# Antibody recognition of a Transmembrane 9 superfamily member

The target is a Transmembrane 9 superfamily member from Pentapetalae: MREPQMCNIMCRVILDKKIAKEIKRKIDDDYRVNMILDNLPLVVPVRRMDQESSFLYQHGYLVGLKGIYAGSKDEKYFINNHLAFTVKYHKDLQTDSARIVGFEVKPFSVKHEYEGTWNDKTRLTTCDPHAKRTVTNSESPQEVEDKKEIIFTYDVEFETVT

The starting antibody Fv, numbered sequentially along each chain, is: VH: QVQLVQSGAEVKKTGSSVKVSCKASGYLIVFMEIHWVRQAPGQALEWMGHFDPQIGDIKYNDKFKGRVTLTVDRSMSTAYMELSSLRSEDTAMYYCKTGGGELQYWGQGTMVTVSS VL: DIVMTQSPDSLAVSLGERATINCKSSQSLYSSFIKASKLTWYQQKPGQPPKLLIYWASSRASGVPDRFSGSGSGTDFTLTISSLQAEDVAVYYCQNDKTTPLTFGQGTKVEIK

Predicted starting complex, target first:
Amino acid sequence: MREPQMCNIMCRVILDKKIAKEIKRKIDDDYRVNMILDNLPLVVPVRRMDQESSFLYQHGYLVGLKGIYAGSKDEKYFINNHLAFTVKYHKDLQTDSARIVGFEVKPFSVKHEYEGTWNDKTRLTTCDPHAKRTVTNSESPQEVEDKKEIIFTYDVEFETVT
Amino acid sequence: QVQLVQSGAEVKKTGSSVKVSCKASGYLIVFMEIHWVRQAPGQALEWMGHFDPQIGDIKYNDKFKGRVTLTVDRSMSTAYMELSSLRSEDTAMYYCKTGGGELQYWGQGTMVTVSS
Amino acid sequence: DIVMTQSPDSLAVSLGERATINCKSSQSLYSSFIKASKLTWYQQKPGQPPKLLIYWASSRASGVPDRFSGSGSGTDFTLTISSLQAEDVAVYYCQNDKTTPLTFGQGTKVEIK
């Protein structure tokens, strides 16, 4: 049986001015991050606006987004640092064999938080499987600026298709 | 401090349309999965659909049969719900809210009254 | 569509006594990903939007008093108010939070006996 994973920490990065500027440039260019699993491209499922029963799939996810806060003229840049993966598979009950038939993601921007000083055993308060807390609604997206700490996390869920 | 502020009450005739707005402040709307829920007087809550502006994901409750249109204007930090071909049974309080899970914010509600 | 059925439709309980509300879903709300059922409980007072009490069947939302608890898994769920207070007079709704459409139960009105 596939085992779902919640809130795995991939890495932690503290931005400098040069890297922050490069990330902002990629966001301005609508850069998409692509991945391949078992020859399947990573897609973001998007509901078709003119058909309620079907989806439009975009290849890769946007690395980030920009927007204007209320009361401010300046756009701010945010990175999608949490990825909720869904791996779809078909299981033949007669042969007990399985094959992967889909590789989907929903990206999120989240300013991760934790108590104390960072180390290899740090647990996030914003994404903690023991507290049954994952990134689903974020009050604080992760801004891209000099000296910002960015923690990258992901979830993996497995879904059968008949 | 996150807030969702909805447009004012509306009185409409059957066969017309209504467009309810939901302005987000204290947070970027592009990162909000905005849900729409209605409640007829004395009745249970009814989920109408949601819109995630980051990825363009829109889901509707099939019960409304294409009468509902959800949009987001990022520059105005505002989500909209439009309900067309209004009927008297569409008389209800309409709410916007953020998605499920631990942190949820609700708009104050917009009363829509439909009369013949 | 997942049908959410609450019982009872109304409930009268003396101050300080236990109130128990049941909710049944027509399909399992269990998520192996979060290892919990995606069942949400709301409290609604007249003229107000619903207020979140419990998410994922048993997790209490921030600021919700300890007297509120949720239990159950799969298809059978319970909201318990261990010691009813005057301010707990409201209508309570369960919601399927797993599969769209995100359907609600019909509501349970809780009153002071």

Every effect described here comes from comparing predicted complexes, so structures and outcomes alike are computed rather than measured.

## Heavy-chain Y27I + light-chain S31K

On this prediction, heavy-chain Y27I + light-chain S31K would make binding much stronger. In CDR-H1, tyrosine lies against target residues S138 to P141, whereas isoleucine only grazes target Y69 and E139. Nearby, heavy-chain F31 and M32 settle against target S138 and E139. In CDR-L1, a serine with no steady partner becomes a lysine that forms a salt bridge with target E157. Either mutation could supply the gain, and both are carried forward.

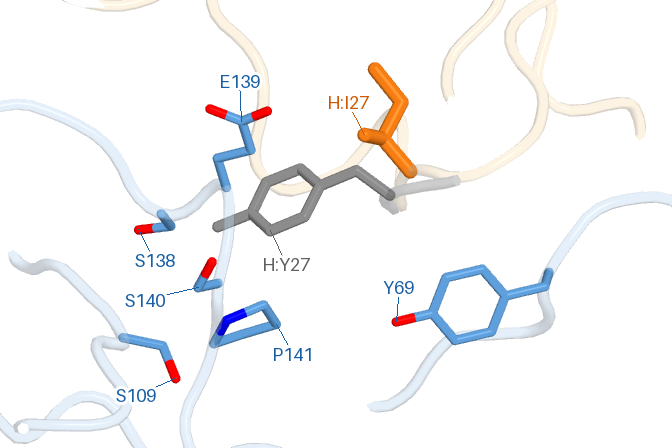
Heavy-chain Y27I, with the old side chain gray, the new one orange, and target residues including Y69, E139 and P141 blue. Throughout, dashed lines are the polar contacts of just the one model drawn; only those that persist from model to model count as bonds in the text.

## Heavy-chain Q54R + I55Y

Q54R + I55Y leaves the predicted hold on the target looser than in the best design so far. In CDR-H2, R54 rests on target F108, giving up glutamine's contact with target L65 and hydrogen bond to N80. Y55 adds a hydrogen bond to the target's P107 backbone, but heavy-chain E33 and D52 lose their salt bridges to target K106. The extra bulk and positive charge may disturb this polar network.

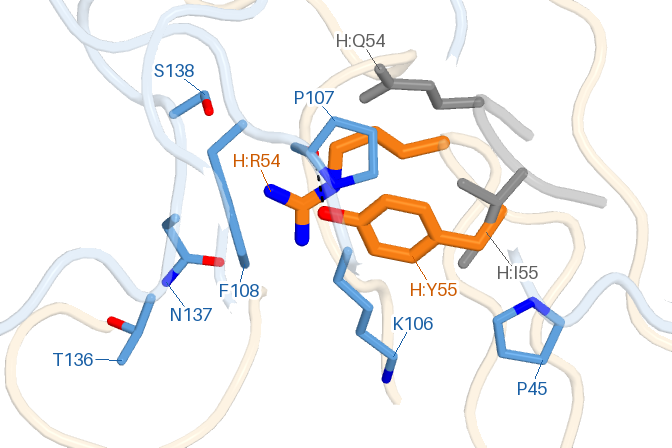
Heavy-chain Q54R + I55Y beside target K106, P107 and F108.

## Heavy-chain I27Y + I55Q

With I27Y + I55Q, binding is expected to fall far below that of the best design so far. Beforehand, heavy-chain I27 makes only glancing contact and I55 lies against target V44, K106 and P107. The candidate cannot be placed reliably on the target, so its contacts offer no explanation.

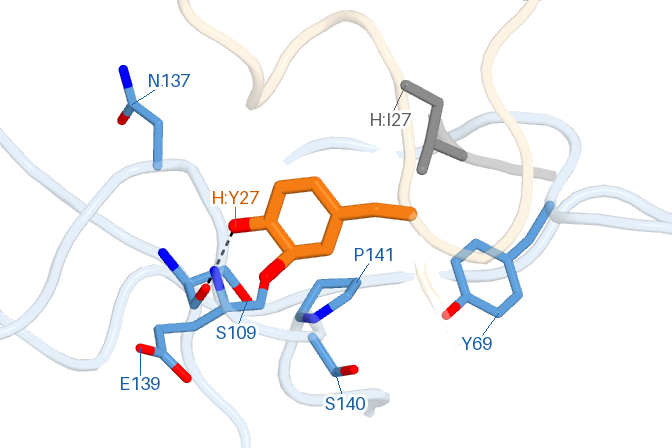
Heavy-chain I27Y near target Y69, E139 and P141.

## Light-chain F33Y + I34V

As modelled, F33Y + I34V would make binding much weaker. In CDR-L1, F33 spans target P4 to M6 and D155 to E157, while tyrosine keeps only E157. Light-chain residue 34 is marginal as either isoleucine or valine. The added hydroxyl may suit the nonpolar surface of target P4 and M6 poorly, though its effect is not isolated.

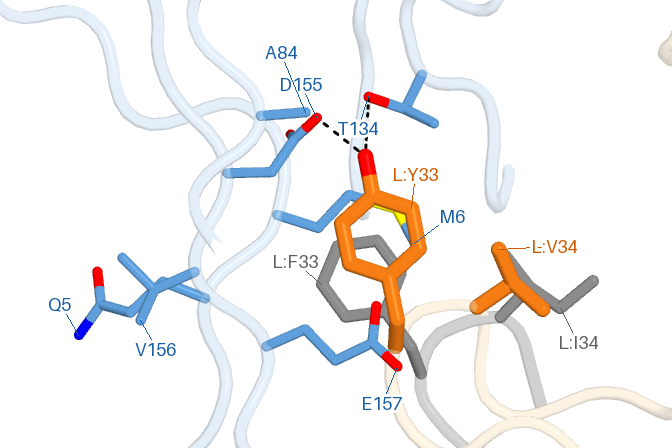
Light-chain F33Y + I34V beside target M6, D155 and E157.

## Heavy-chain G26M

G26M loosens the predicted hold relative to the best design so far. This CDR-H1 glycine skims target Y69, and methionine merely skims Y69 and A70. Meanwhile, target E139 loses its packing with heavy-chain M32 and its hydrogen bond with heavy-chain Y105. Glycine may permit a loop shape that supports these contacts.

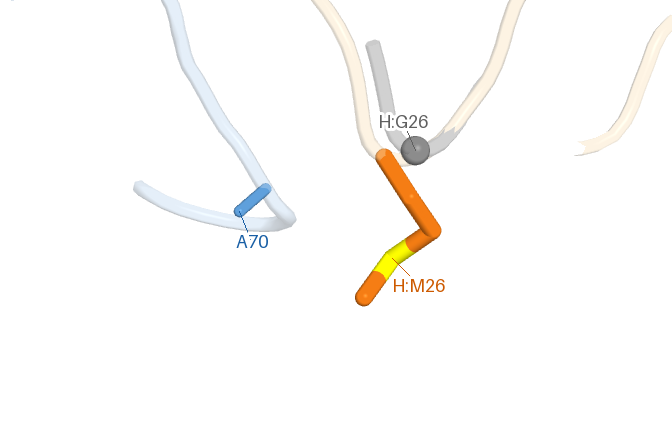
Heavy-chain G26M near target A70.

## Light-chain F33L

With F33L, binding is expected to increase over the best design so far. Leucine retains target P4, M6, D155 and E157 while releasing Q5 and V156. No new contact explains the gain, but a smaller side chain that remains hydrophobic may fit more comfortably. The mutation is carried forward.

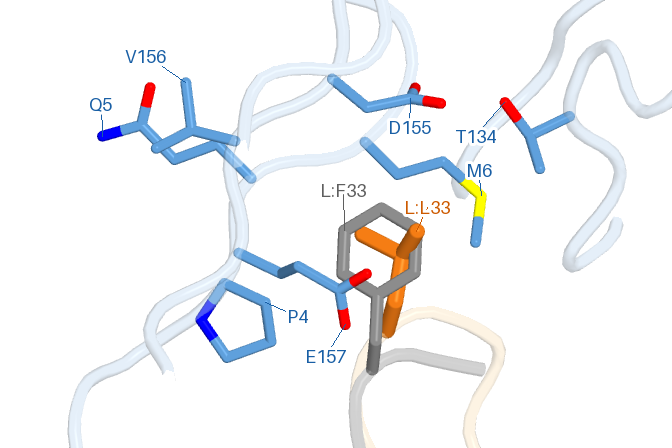
Light-chain F33L among target P4, M6, D155 and E157.

## Heavy-chain L103I

On this prediction, L103I would make binding essentially no different from that of the best design so far. Either side chain at this CDR-H3 position scarcely reaches target E139, so moving the branch point probably matters little. Leucine stays.

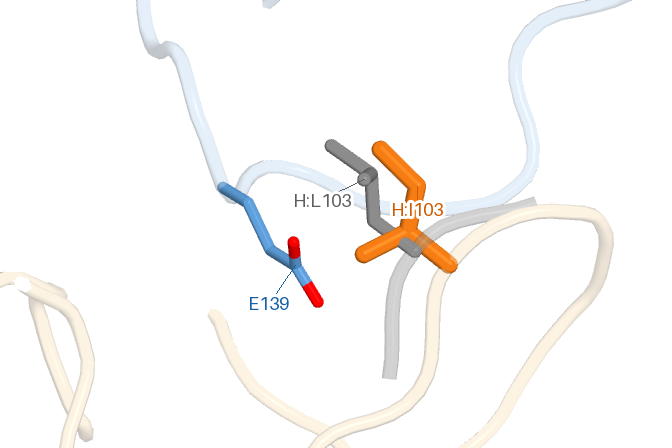
Heavy-chain L103I near target E139.

## Heavy-chain F31Y

F31Y leaves the modelled hold looser than in the best design so far. The CDR-H1 ring keeps its contacts with target L65, F78, S109, S138 and P141, and the hydroxyl adds a hydrogen bond to target N80. That bond may not repay the cost of stripping water from a polar group in a partly hydrophobic site.

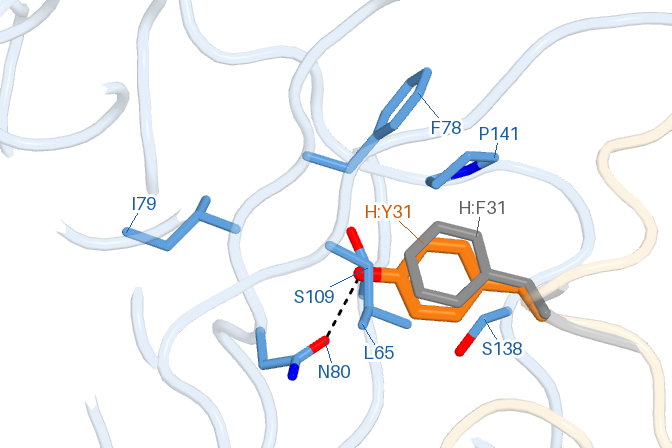
Heavy-chain F31Y among target L65, F78, N80 and P141.

## Heavy-chain I58Q + K59A

Once I58Q + K59A is introduced, binding is expected to rise above that of the best design so far. In CDR-H2, glutamine reaches target R48 as well as M49, and alanine nestles against target R47, which lysine hardly meets. Heavy-chain D57 now engages R47, including its backbone, and heavy-chain I55 gains a backbone hydrogen bond with target Q58.

Removing a positive charge near target R47 plausibly lets the loop approach, outweighing the lost contacts of heavy-chain D52 with target K106 and heavy-chain I55 with target P107. The mutations are carried forward together, their separate shares unknown.

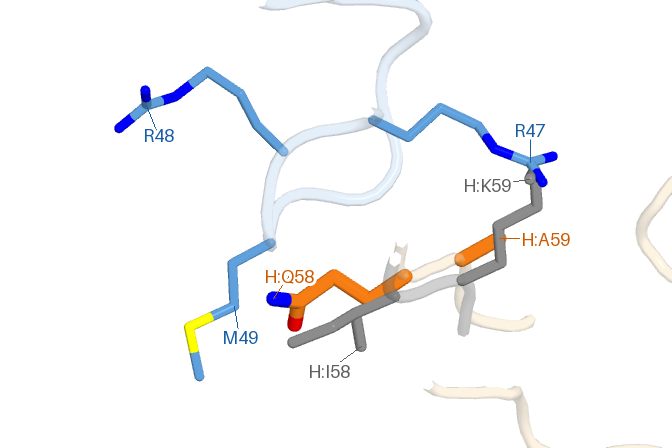
Heavy-chain I58Q + K59A beside target R47, R48 and M49.

## Heavy-chain I55N + E102Y

As computed, I55N + E102Y would leave binding about level with the best design so far. N55 shifts from target V44 to V46 and preserves the backbone hydrogen bond with target Q58. In CDR-H3, Y102 replaces a salt bridge to target R133 with packing against it. Losses and gains may balance, and neither mutation is kept.

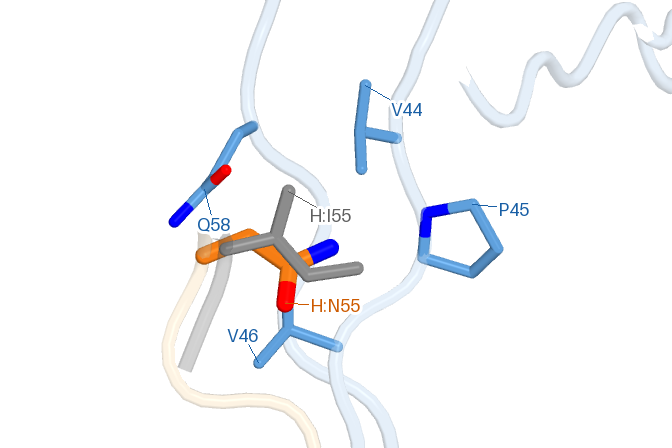
Heavy-chain I55N near target V44, V46 and Q58.

## Heavy-chain A59F + light-chain L33T

Heavy-chain A59F + light-chain L33T leaves the predicted hold far looser than in the best design so far. F59 still meets target R47, but heavy-chain D57 loses its salt bridge and packing there, suggesting crowding. T33 abandons target P4, M6 and D155 for E157, perhaps being too short and polar to replace leucine. Either change could account for the decline.

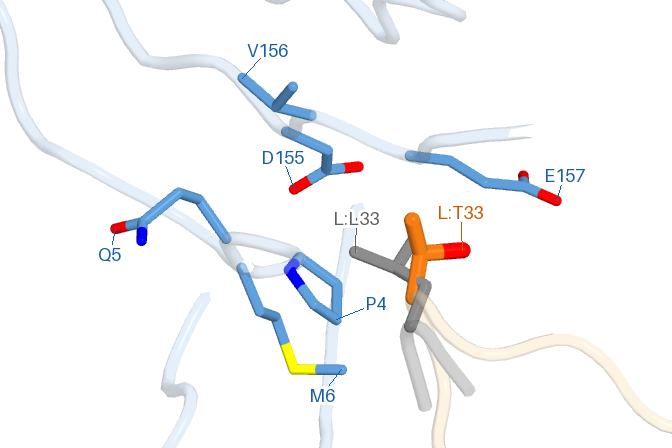
Light-chain L33T among target P4, M6, D155 and E157.

## Heavy-chain I27Y + Q58I

With I27Y + Q58I, binding is expected to decrease relative to the best design so far. Unlike isoleucine, Y27 lies firmly on the target loop and hydrogen-bonds to its backbone at N137 and E139. However, heavy-chain F31 loses target S138, and the contacts of heavy-chain M32 and Y105 with target E139 suffer, so tyrosine may compete with them. Heavy-chain I58 also gives up target R48, which leaves the cause uncertain.

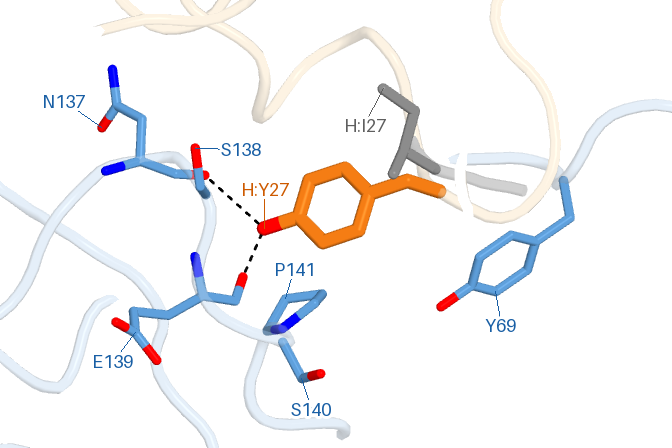
Heavy-chain I27Y beside target N137, S138, E139 and P141.

## Heavy-chain L28P + F31R

On this prediction, L28P + F31R would give much the same binding as the best design so far. P28 preserves leucine's contacts with target G67 to Y69 and F78, and adds P141. R31 leaves target L65 and F78 but hydrogen-bonds to the target backbone at S109, N137 and E139. These bonds may offset the lost hydrophobic packing and the broken bond between heavy-chain Q54 and target N80. The pair is not kept.

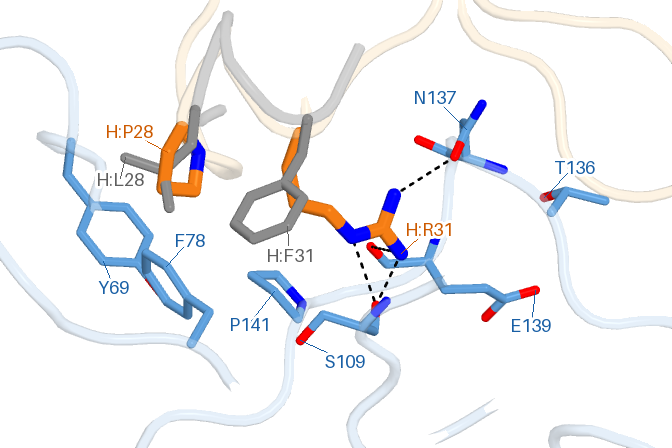
Heavy-chain L28P + F31R among target Y69, F78, S109 and N137.

## Heavy-chain I55Y + D57Q

I55Y + D57Q greatly loosens the modelled hold compared with the best design so far. Y55 spreads from target V44 onto Y61, L62 and P107, trading the hydrogen bond with target Q58 for one to the L62 backbone. Q57 turns to target P45, surrendering aspartate's salt bridge and other contacts with R47. Broader aromatic packing apparently cannot replace the original CDR-H2 arrangement.

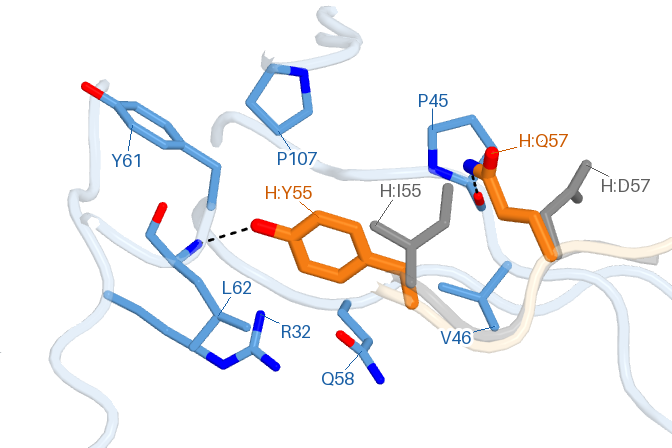
Heavy-chain I55Y + D57Q near target P45, Q58, Y61 and L62.

## Heavy-chain M32Y + light-chain L33Y

With heavy-chain M32Y + light-chain L33Y, binding is expected to drop sharply from the best design so far. Y32 rests on target E139 as methionine does, although heavy-chain Y105 loses its packing there. Light-chain Y33 meets target D155 and E157 but leaves P4 and M6. This echoes the earlier tyrosine and threonine at that position, though none is tested alone.

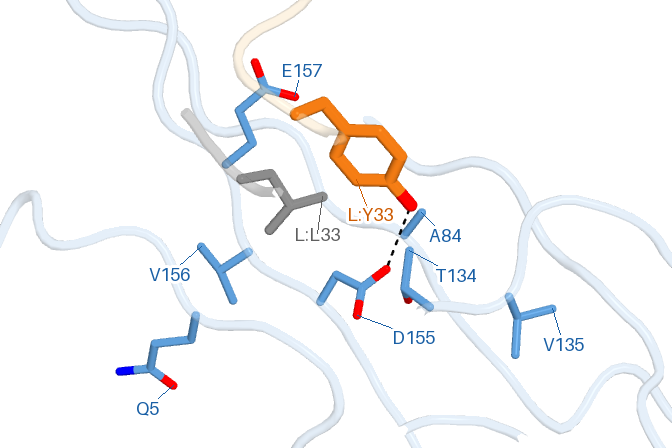
Light-chain L33Y beside target Q5, D155 and E157.

## Heavy-chain D57E + Q58I

As modelled, D57E + Q58I would make binding weaker than in the best design so far. E57 keeps the hydrogen bond to the target's R47 backbone but loses the salt bridge, suggesting that length matters as well as charge. I58 again drops target R48, and heavy-chain D62 comes near the like-charged target E52. Any of these changes may contribute.

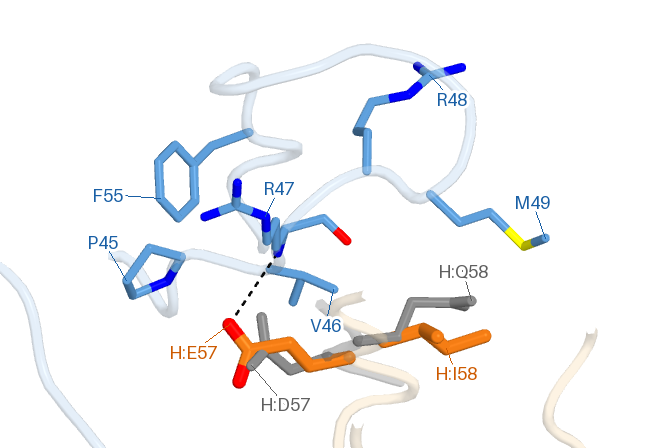
Heavy-chain D57E + Q58I beside target V46, R47, R48 and M49.

## Heavy-chain F31L + E33T

F31L + E33T leaves the predicted hold much looser than in the best design so far. L31 retains target F78 and P141 but no longer reaches L65, S109 or S138. T33 exchanges the salt bridge with target K106 for a hydrogen bond to target N137. Reduced packing and the missing charge pair are both plausible causes.

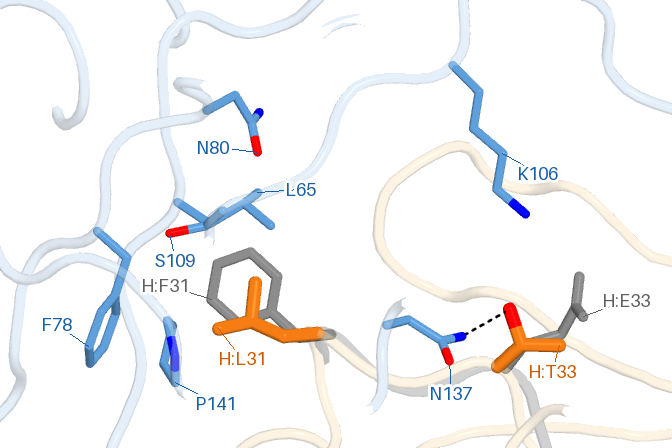
Heavy-chain F31L + E33T among target L65, F78, K106 and N137.

## What the target wants from a binder

The best design overall carries heavy-chain Y27I + I58Q + K59A and light-chain S31K + F33L. Its interface is modelled with confidence, and it is predicted to bind far more strongly than the starting antibody.

Its sequence is: VH: QVQLVQSGAEVKKTGSSVKVSCKASGILIVFMEIHWVRQAPGQALEWMGHFDPQIGDQAYNDKFKGRVTLTVDRSMSTAYMELSSLRSEDTAMYYCKTGGGELQYWGQGTMVTVSS VL: DIVMTQSPDSLAVSLGERATINCKSSQSLYKSLIKASKLTWYQQKPGQPPKLLIYWASSRASGVPDRFSGSGSGTDFTLTISSLQAEDVAVYYCQNDKTTPLTFGQGTKVEIK

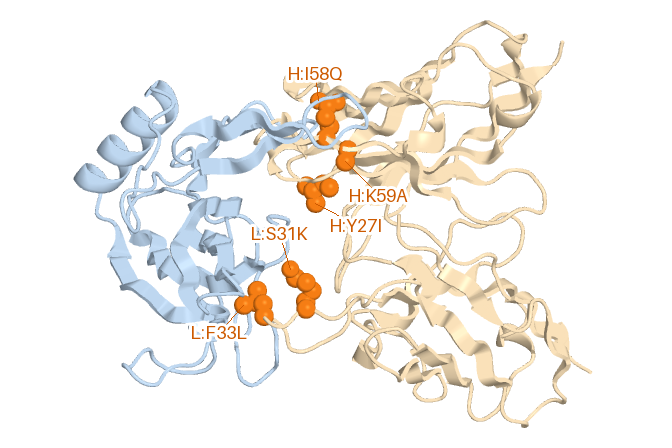
The whole final complex, with the target pale blue, the binder pale orange and the side chains that differ from the start as orange spheres.

In the heavy chain, the predictions favor hydrophobic L28 and F31 on the surface around target F78, with acidic E33 facing target K106. They favor a compact CDR-H2, with D57 paired to target R47, a small A59 alongside, and Q58 against target R48 and M49. Heavy-chain M32 and Y105 hold target E139, an arrangement that appears best served by heavy-chain G26 and I27. There is some latitude, since heavy-chain L28P + F31R and I55N + E102Y are each tolerated as pairs.

In the light chain, the predictions favor a positive charge at position 31 opposite target E157, and a medium-sized hydrophobic side chain at position 33 against target P4 and M6. Leucine there is the only improvement traced to a single mutation.

The predictions disfavor heavy-chain G26M and F31Y, each tested alone. Less certainly, because the evidence comes from paired mutations, they disfavor hydroxyl-bearing residues at light-chain position 33, aromatic bulk at heavy-chain positions 27, 55 and 59, and replacement of heavy-chain E33 or D57. An added hydrogen bond or a larger contact patch does not by itself ensure stronger predicted binding.